A glutamine sits in a short loop between two strands of our target, an SMI1/KNR4 family (SUKH-1) protein from Micromonosporaceae. Its amide can both donate and accept hydrogen bonds, and acidic side chains line the nearby helices and loops. We began with a 66-residue minibinder that laid two helices over this site. Every structure and outcome here was computed, by predicting the complex and assessing its interface, and none was measured.

The target: MGSIAEDLGVALDGCLGLSDDDIQRVAEDQSVGRLPGRYVEFLQVMGRKAGRLLAGTDAFYLDILGLKQEASDVLAENSVGDLIQDGSVVFAMHQGCQVYWLPGSALDDPPVFMYQEGDRGVSKVWGSFTEFLRYERARLS

The starting binder: DEEEIERRRERRRKFSPFSVLYFKIERLFEALLEDDDISSAERFFIIIIRKVLTAVHEIVYELVFR

Computed backbone of the complex, before any changes:
């Protein structure tokens, strides 16, 4: 309906996005043929920085490159390596111990899963990527 | 550049037990605030303590662990 920035109520003056070449680099790094559409919109608008949104989290370029491998290593160390699949997009990691991923690219706005180190399975689920971003936006209040 | 990112990740992994401990404590405070048995004064005090702990954790992480 509207842009992702309008949906979140985020001021554009705090955002810096990625070029198409950089977004393609992200898809290649995640070893997927395509990224979910709402995640692409996120990257286009704020993939380099997003003001206070997700500040301090590894969610922005270049910090997201190599993140899927790092996340896989963390999950393997905790005997939960099967939580993410080949088609998953690992889009953020917080403080090296909270891993966030999209399970696949089939849906435009897929759910978000989070694993917190120490847990024996998925720690938290949001019904969509947009819902996840709204949750994080609300925490800034 | 790339080596710097990798060193940051290694440092974060080495010291992740401190972050995990903080998140476990935060989860405990969250559970306490969802309990209907605490008084309004206790709730207010817990909220203040949570805000202080979060601020301290964020400062320490930004200065030491990044």
């Amino acid at each position: 309906m509207g842009s992702i920035a309008e949906d979140l109520g985020v001021a554009l003056d705090g955002c810096l996005g990625l070029s198409d070449d950089d977004i393609q680099r992200v898809a290649e790094d995640q070893s997927v043929g395509r990224l979910p559409g709402r995640y692409v919109e996120f990257l286009q608008v704020m993939g380099r920085k997003a003001g206070r949104l997700l500040a301090g989290t590894d969610a922005f370029y270049l910090d997201i490159l190599g993140l899927k491998q790092e996340a896989s290593d963390v999950l393997a160390e905790n005997s939960v390596g099967d939580l993410i699949q080949d088609g998953s997009v690992v889009f953020a990691m917080h403080q090296g111990c909270q891993v966030y991923w999209l399970p696949g690219s089939a849906l435009d706005d897929p759910p978000v899963f989070m694993y917190q180190e120490g847990d024996r399975g998925v720690s938290k689920v949001w019904g969509s990527f947009t819902e996840f971003l709204r949750y994080e936006r609300a925490r800034l209040s | 550049d790339e080596e710097e990112i990798e060193r940051r990740r290694e440092r974060r992994r080495k010291f992740s037990p401190f972050s995990v401990l903080y998140f476990k404590i935060e989860r405990l405070f969250e559970a306490l605030l969802e309990d209907d048995d605490i008084s309004s004064a206790e709730r207010f005090f817990i909220i203040i303590i949570r805000k202080v702990l979060t601020a301290v954790h964020e400062i320490v992480y930004e200065l030491v662990f990044r």

Every change was made in the binder, always on the best design so far, which I will call the current lead.

## Step 1: R9E and V20T

Both changes fell in the first helix. R9 had hydrogen-bonded to the backbone of the target's D63 and L65 and rested against its E70, while V20 lay on target C97 and E117. Predicted binding was reduced, and no reliable pose emerged. A glutamate beside E70 probably brought repulsion, though V20T may have contributed.

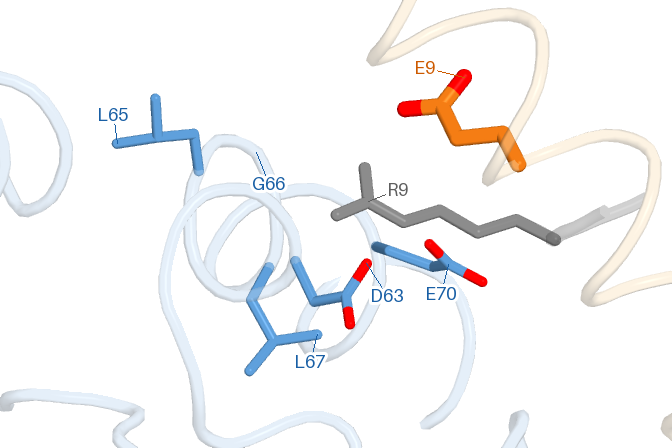
R9E near target D63, L65 and E70, with the old side chain in gray, the new in orange and target residues in blue. These views use one predicted model apiece and draw its polar contacts as dashes; the discussion ignores those that don't recur across predictions.

## Step 2: R9E and S19N

The same charge reversal came with a change at S19, which had hydrogen-bonded to that loop glutamine, the target's Q95. Again predicted binding was weaker, with no dependable pose. Suspicion fell on the shared R9E, but it was never tested alone.

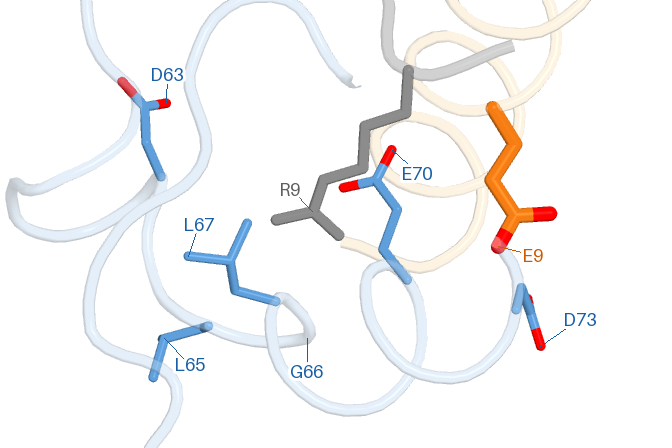
R9E beside target D63, L65, E70 and D73.

## Step 3: F23A and Y61R

Next, two aromatic residues were replaced. F23, in the first helix, had covered the target's H94, Q95, C97 and Q98, and Y61, in the second, had leaned on Q95. The modelled interface deteriorated sharply, leaving the binder's placement uncertain. Losing both rings may have left this patch too bare.

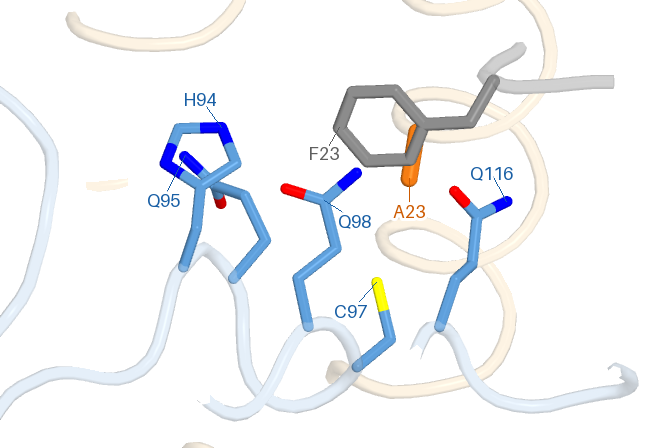
F23A facing target H94, Q95, C97, Q98 and Q116.

## Step 4: V20M

Here a single change put methionine where valine had nestled against the target's C97 and E117. Predicted binding was reduced. There was no trustworthy pose to inspect, but the longer side chain may have been hard to accommodate.

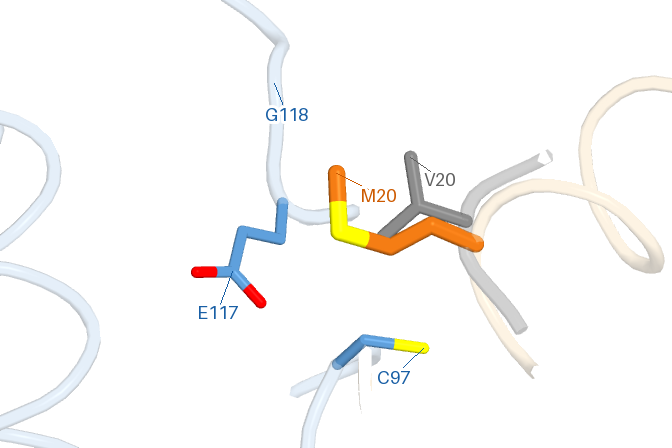
V20M next to target C97, E117 and G118.

## Step 5: S16A and K51R

S16, in the first helix, had only grazed the target's C97 and E117, and K51, in the second, had no lasting contact. Predicted binding was improved, and this design became the current lead. Both positions kept much the same relationship to the target, so contacts did not explain the gain. Alanine favors a helix more than serine does, which may have helped.

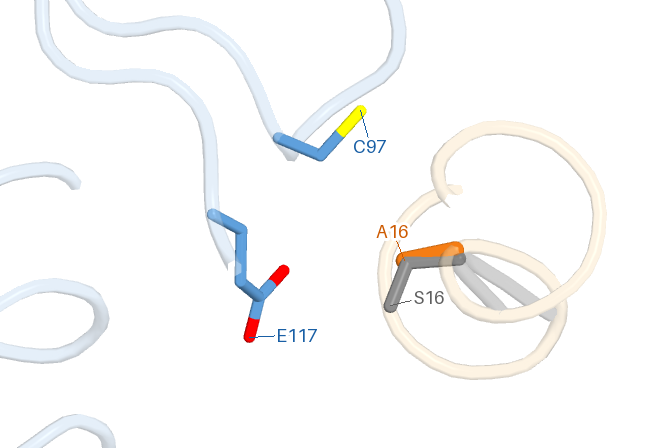
S16A near target C97 and E117.

## Step 6: F23A and V60A

F23 now lay across the target's H94, Q95, C97, Q98 and Q116, while the second helix's V60 made no regular contact. With alanine at both positions, predicted binding was much weaker. A23 merely brushed target Q98 and Q116, and the binder shifted. Its R9 lost the backbone hydrogen bonds, although I5 and R12 found new contacts. The ring's packing had apparently gone unreplaced, but V60A could also have disturbed the binder's own helices.

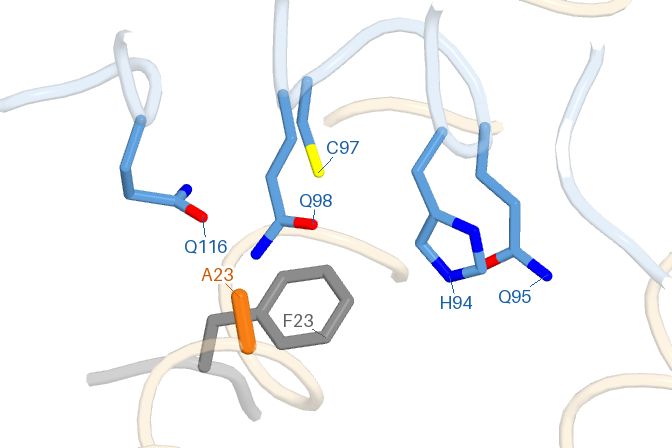
F23A opposite target H94, Q95, C97, Q98 and Q116.

## Step 7: V20Q

The valine on target C97 and E117 was exchanged for glutamine. The modelled interface deteriorated. Q20 kept the packing and added a hydrogen bond to E117, and binder R12 gained a salt bridge to target E70. However, R9 let go of the target backbone and F23 lost target Q116. Those losses may have outweighed the gains, so a new hydrogen bond has to be judged along with everything around it.

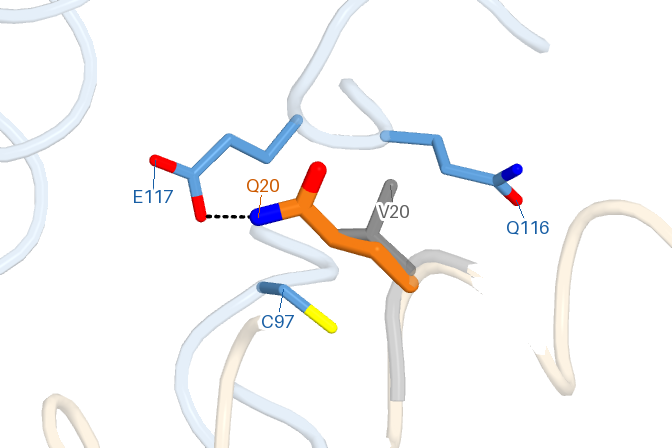
V20Q among target C97, Q116 and E117.

## Step 8: D1E and R13K

Both changes preserved charge. D1, at the binder's tip, had hardly reached the target's L62. R13, in the first helix, had bridged target E77 and E117, packed against V74 and hydrogen-bonded to the G96 backbone. Predicted binding was greatly reduced, and no convincing pose was found. R13K was the likelier cause, since lysine lacks the broad guanidinium group that lets arginine engage several partners at once.

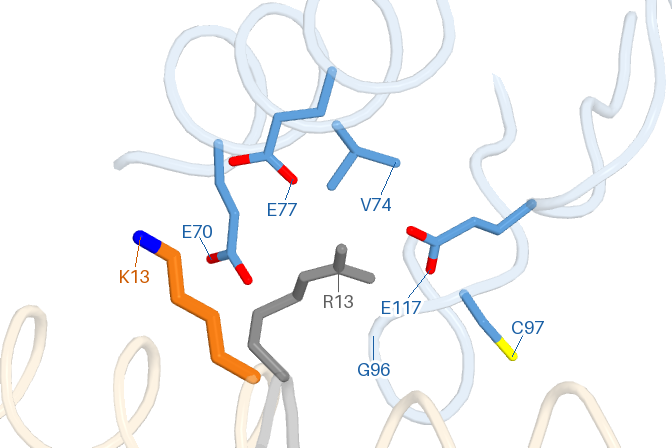
R13K surrounded by target V74, E77, G96 and E117.

## Step 9: Y22H and F65M

Neither Y22 in the first helix nor F65 in the second had been in steady contact with the target. The modelled interface improved, and both changes were carried forward. The new residues stayed clear of the target too. Elsewhere, binder R12 gained a salt bridge to target E70 and binder E58 a hydrogen bond to target Q95, while I5 left target L62 and R9 lost its bonds to the D63 and L65 backbone. Any benefit was presumably indirect.

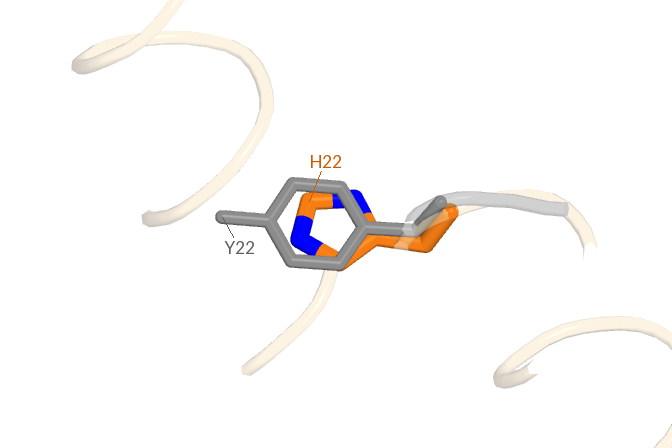
Y22H, with no target residue close enough to be drawn.

## Step 10: R12F and F23K

R12 had formed salt bridges with the target's D58 and E70 and lain against G96. F23 had rested on target H94, C97 and Q98. Predicted binding came out far weaker, without a credible pose. Phenylalanine cannot pair with carboxylates, and lysine may have suited the largely uncharged strand patch poorly. Either could have been responsible.

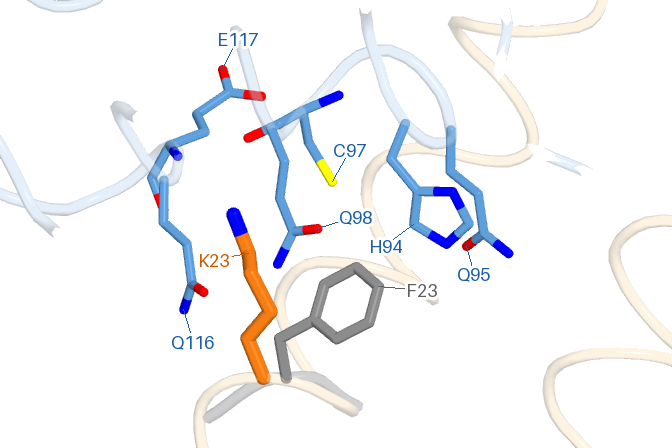
F23K, laid onto the earlier design's pose, near target H94, C97 and Q98.

## Step 11: R9N and A16P

By now R9 had a salt bridge to the target's E70 and a hydrogen bond to its G66 backbone, while A16 just skimmed target E117. The modelled interface deteriorated badly, and the binder could not be placed with confidence. Asparagine gave up charge and reach, and proline, lacking a backbone NH, probably disrupted the first helix.

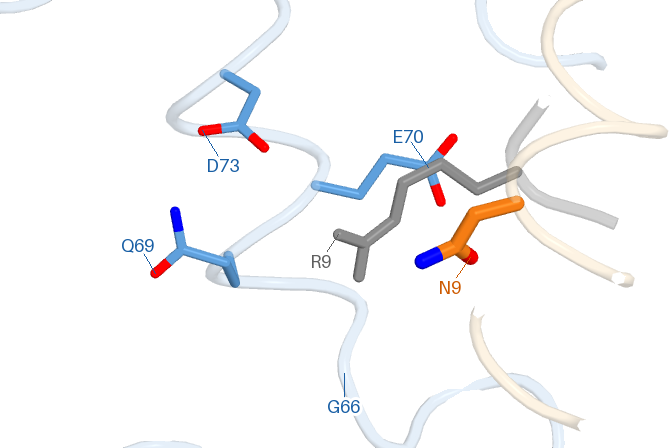
R9N beside target G66, Q69, E70 and D73.

## Step 12: A16P and E58Y

Proline again replaced the lightly touching A16, and tyrosine replaced the second helix's E58, which had hydrogen-bonded to target Q95. Predicted binding was greatly reduced, with no reliable pose. A distorted helix would account for both proline results, which left the tyrosine's own effect unknown.

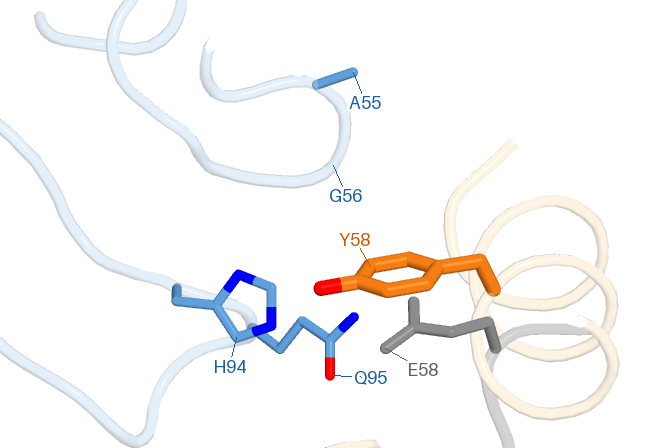
E58Y near target A55, G56, H94 and Q95.

## Step 13: R11K

R11, in the first helix, had no persistent partner on the target. With lysine there, predicted binding was stronger, giving a new current lead. K11 made no steady contact either. Binder I5, R12 and F15 gained packing on target L65, E70 and Q95 respectively. Meanwhile R9 lost its salt bridge to target E70, V20 its packing on E117, and H57 its hydrogen bond to Q95. This mixed exchange offered no clear explanation.

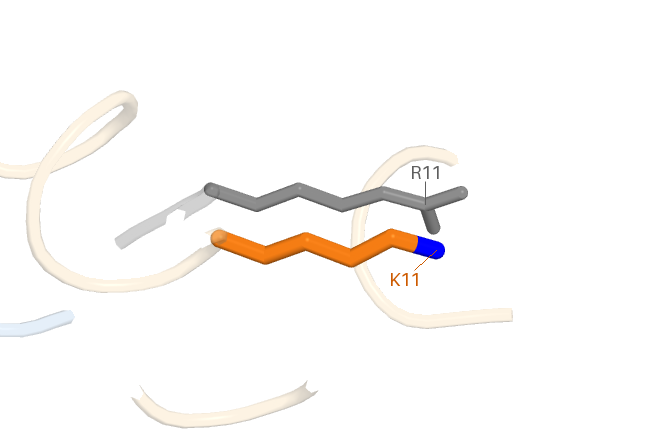
R11K, with no target residue near enough to show.

## Step 14: R9H and F15M

In the current lead, R9 lay on the target's E70 and formed a salt bridge with its D73, and F15 sat against target Q95. The modelled interface deteriorated markedly. H9 hydrogen-bonded to E70 but had no bridge to D73, and M15 fell out of regular contact. Binder V20, F23 and H57 regained contacts while A16, S19 and Y61 lost some. Shorter, mostly neutral histidine probably suited the acidic helix less well, though losing the ring at 15 may have mattered as much.

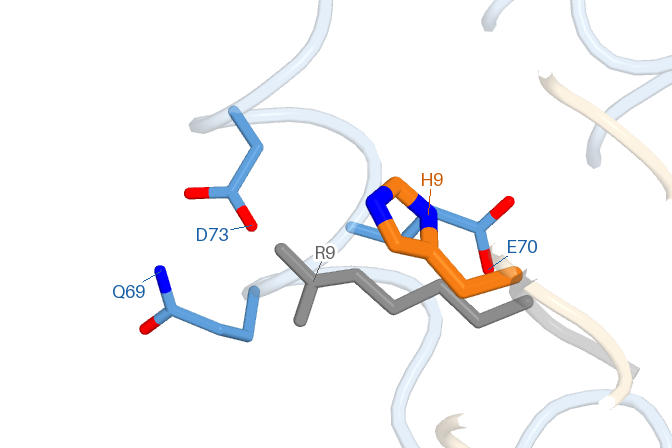
R9H facing target Q69, E70 and D73.

## Step 15: F23S and H57F

F23's contacts had narrowed to the target's Q98 and Q116, and H57, in the second helix, only fringed target Q95. Predicted binding was improved, and this became the current lead. S23 hydrogen-bonded to Q116, while F57 remained at the edge of Q95. Binder S19 gained packing on Q95, and binder E58 gained a salt bridge to target R52 and packing on A55. So the ring at 23 was dispensable here, perhaps because serine offered a hydroxyl that alanine could not. The credit could not be divided between the two changes.

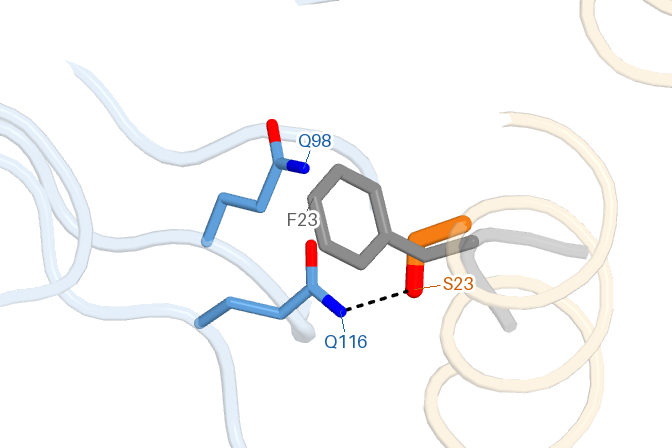
F23S next to target Q98 and Q116.

## Step 16: V20Q and E58D

V20 by now made only glancing contact with the target's C97 and E117, while binder E58 paired with target R52 and lay on A55. Predicted binding was essentially unchanged, so the current lead stayed. Q20 packed against C97 and hydrogen-bonded to the E117 backbone. The binder's shorter D58 traded R52 and A55 for target G56 and a hydrogen bond to Q95. Gains and losses may have cancelled, or glutamine may have fitted better in this setting than earlier.

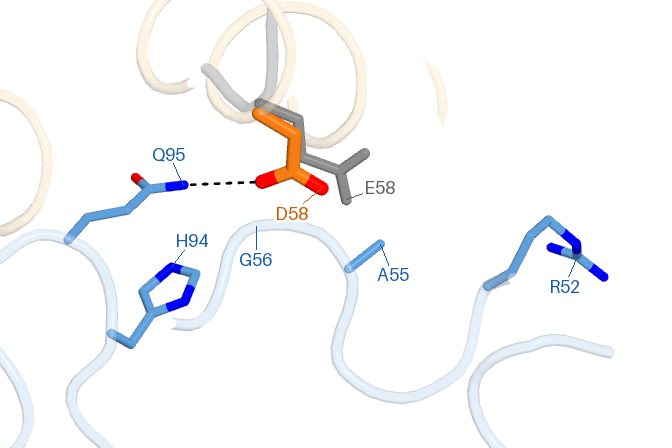
E58D among target R52, A55, G56 and Q95.

## What the target wants

The best design overall came from step 15 and carried R11K, S16A, Y22H, F23S, K51R, H57F and F65M. Its predicted binding was far stronger than the starting binder's, and its interface was modelled with confidence.

The final binder: DEEEIERRREKRRKFAPFSVLHSKIERLFEALLEDDDISSAERFFIIIIRRVLTAVFEIVYELVMR

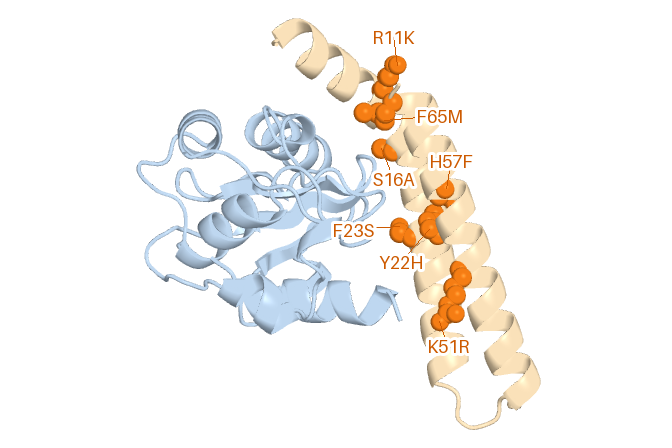
The final complex, with the target pale blue, the binder pale orange and side chains that differ from the start as orange spheres.

The predictions favored arginines along the first helix, facing the target's acids. Binder R8 paired with target D58 and D63, R9 with D73, R12 with D58 and E70, R13 with E77 and E117, and R27 with D119. Around the target's Q95 loop, they favored binder F15 and Y61 for packing, a small A16 against target G96, and S19 for a hydrogen bond. Binder S23, which arrived together with F57, offered a hydroxyl to target Q116. In the second helix, E58 met target R52, and R51 reached the backbone of target S141.

The predictions disfavored designs that gave up arginine at binder positions 9, 12 or 13, put proline at 16, or placed alanine or lysine at 23, although each of those changes came with a partner. At 20, nothing tried improved on valine.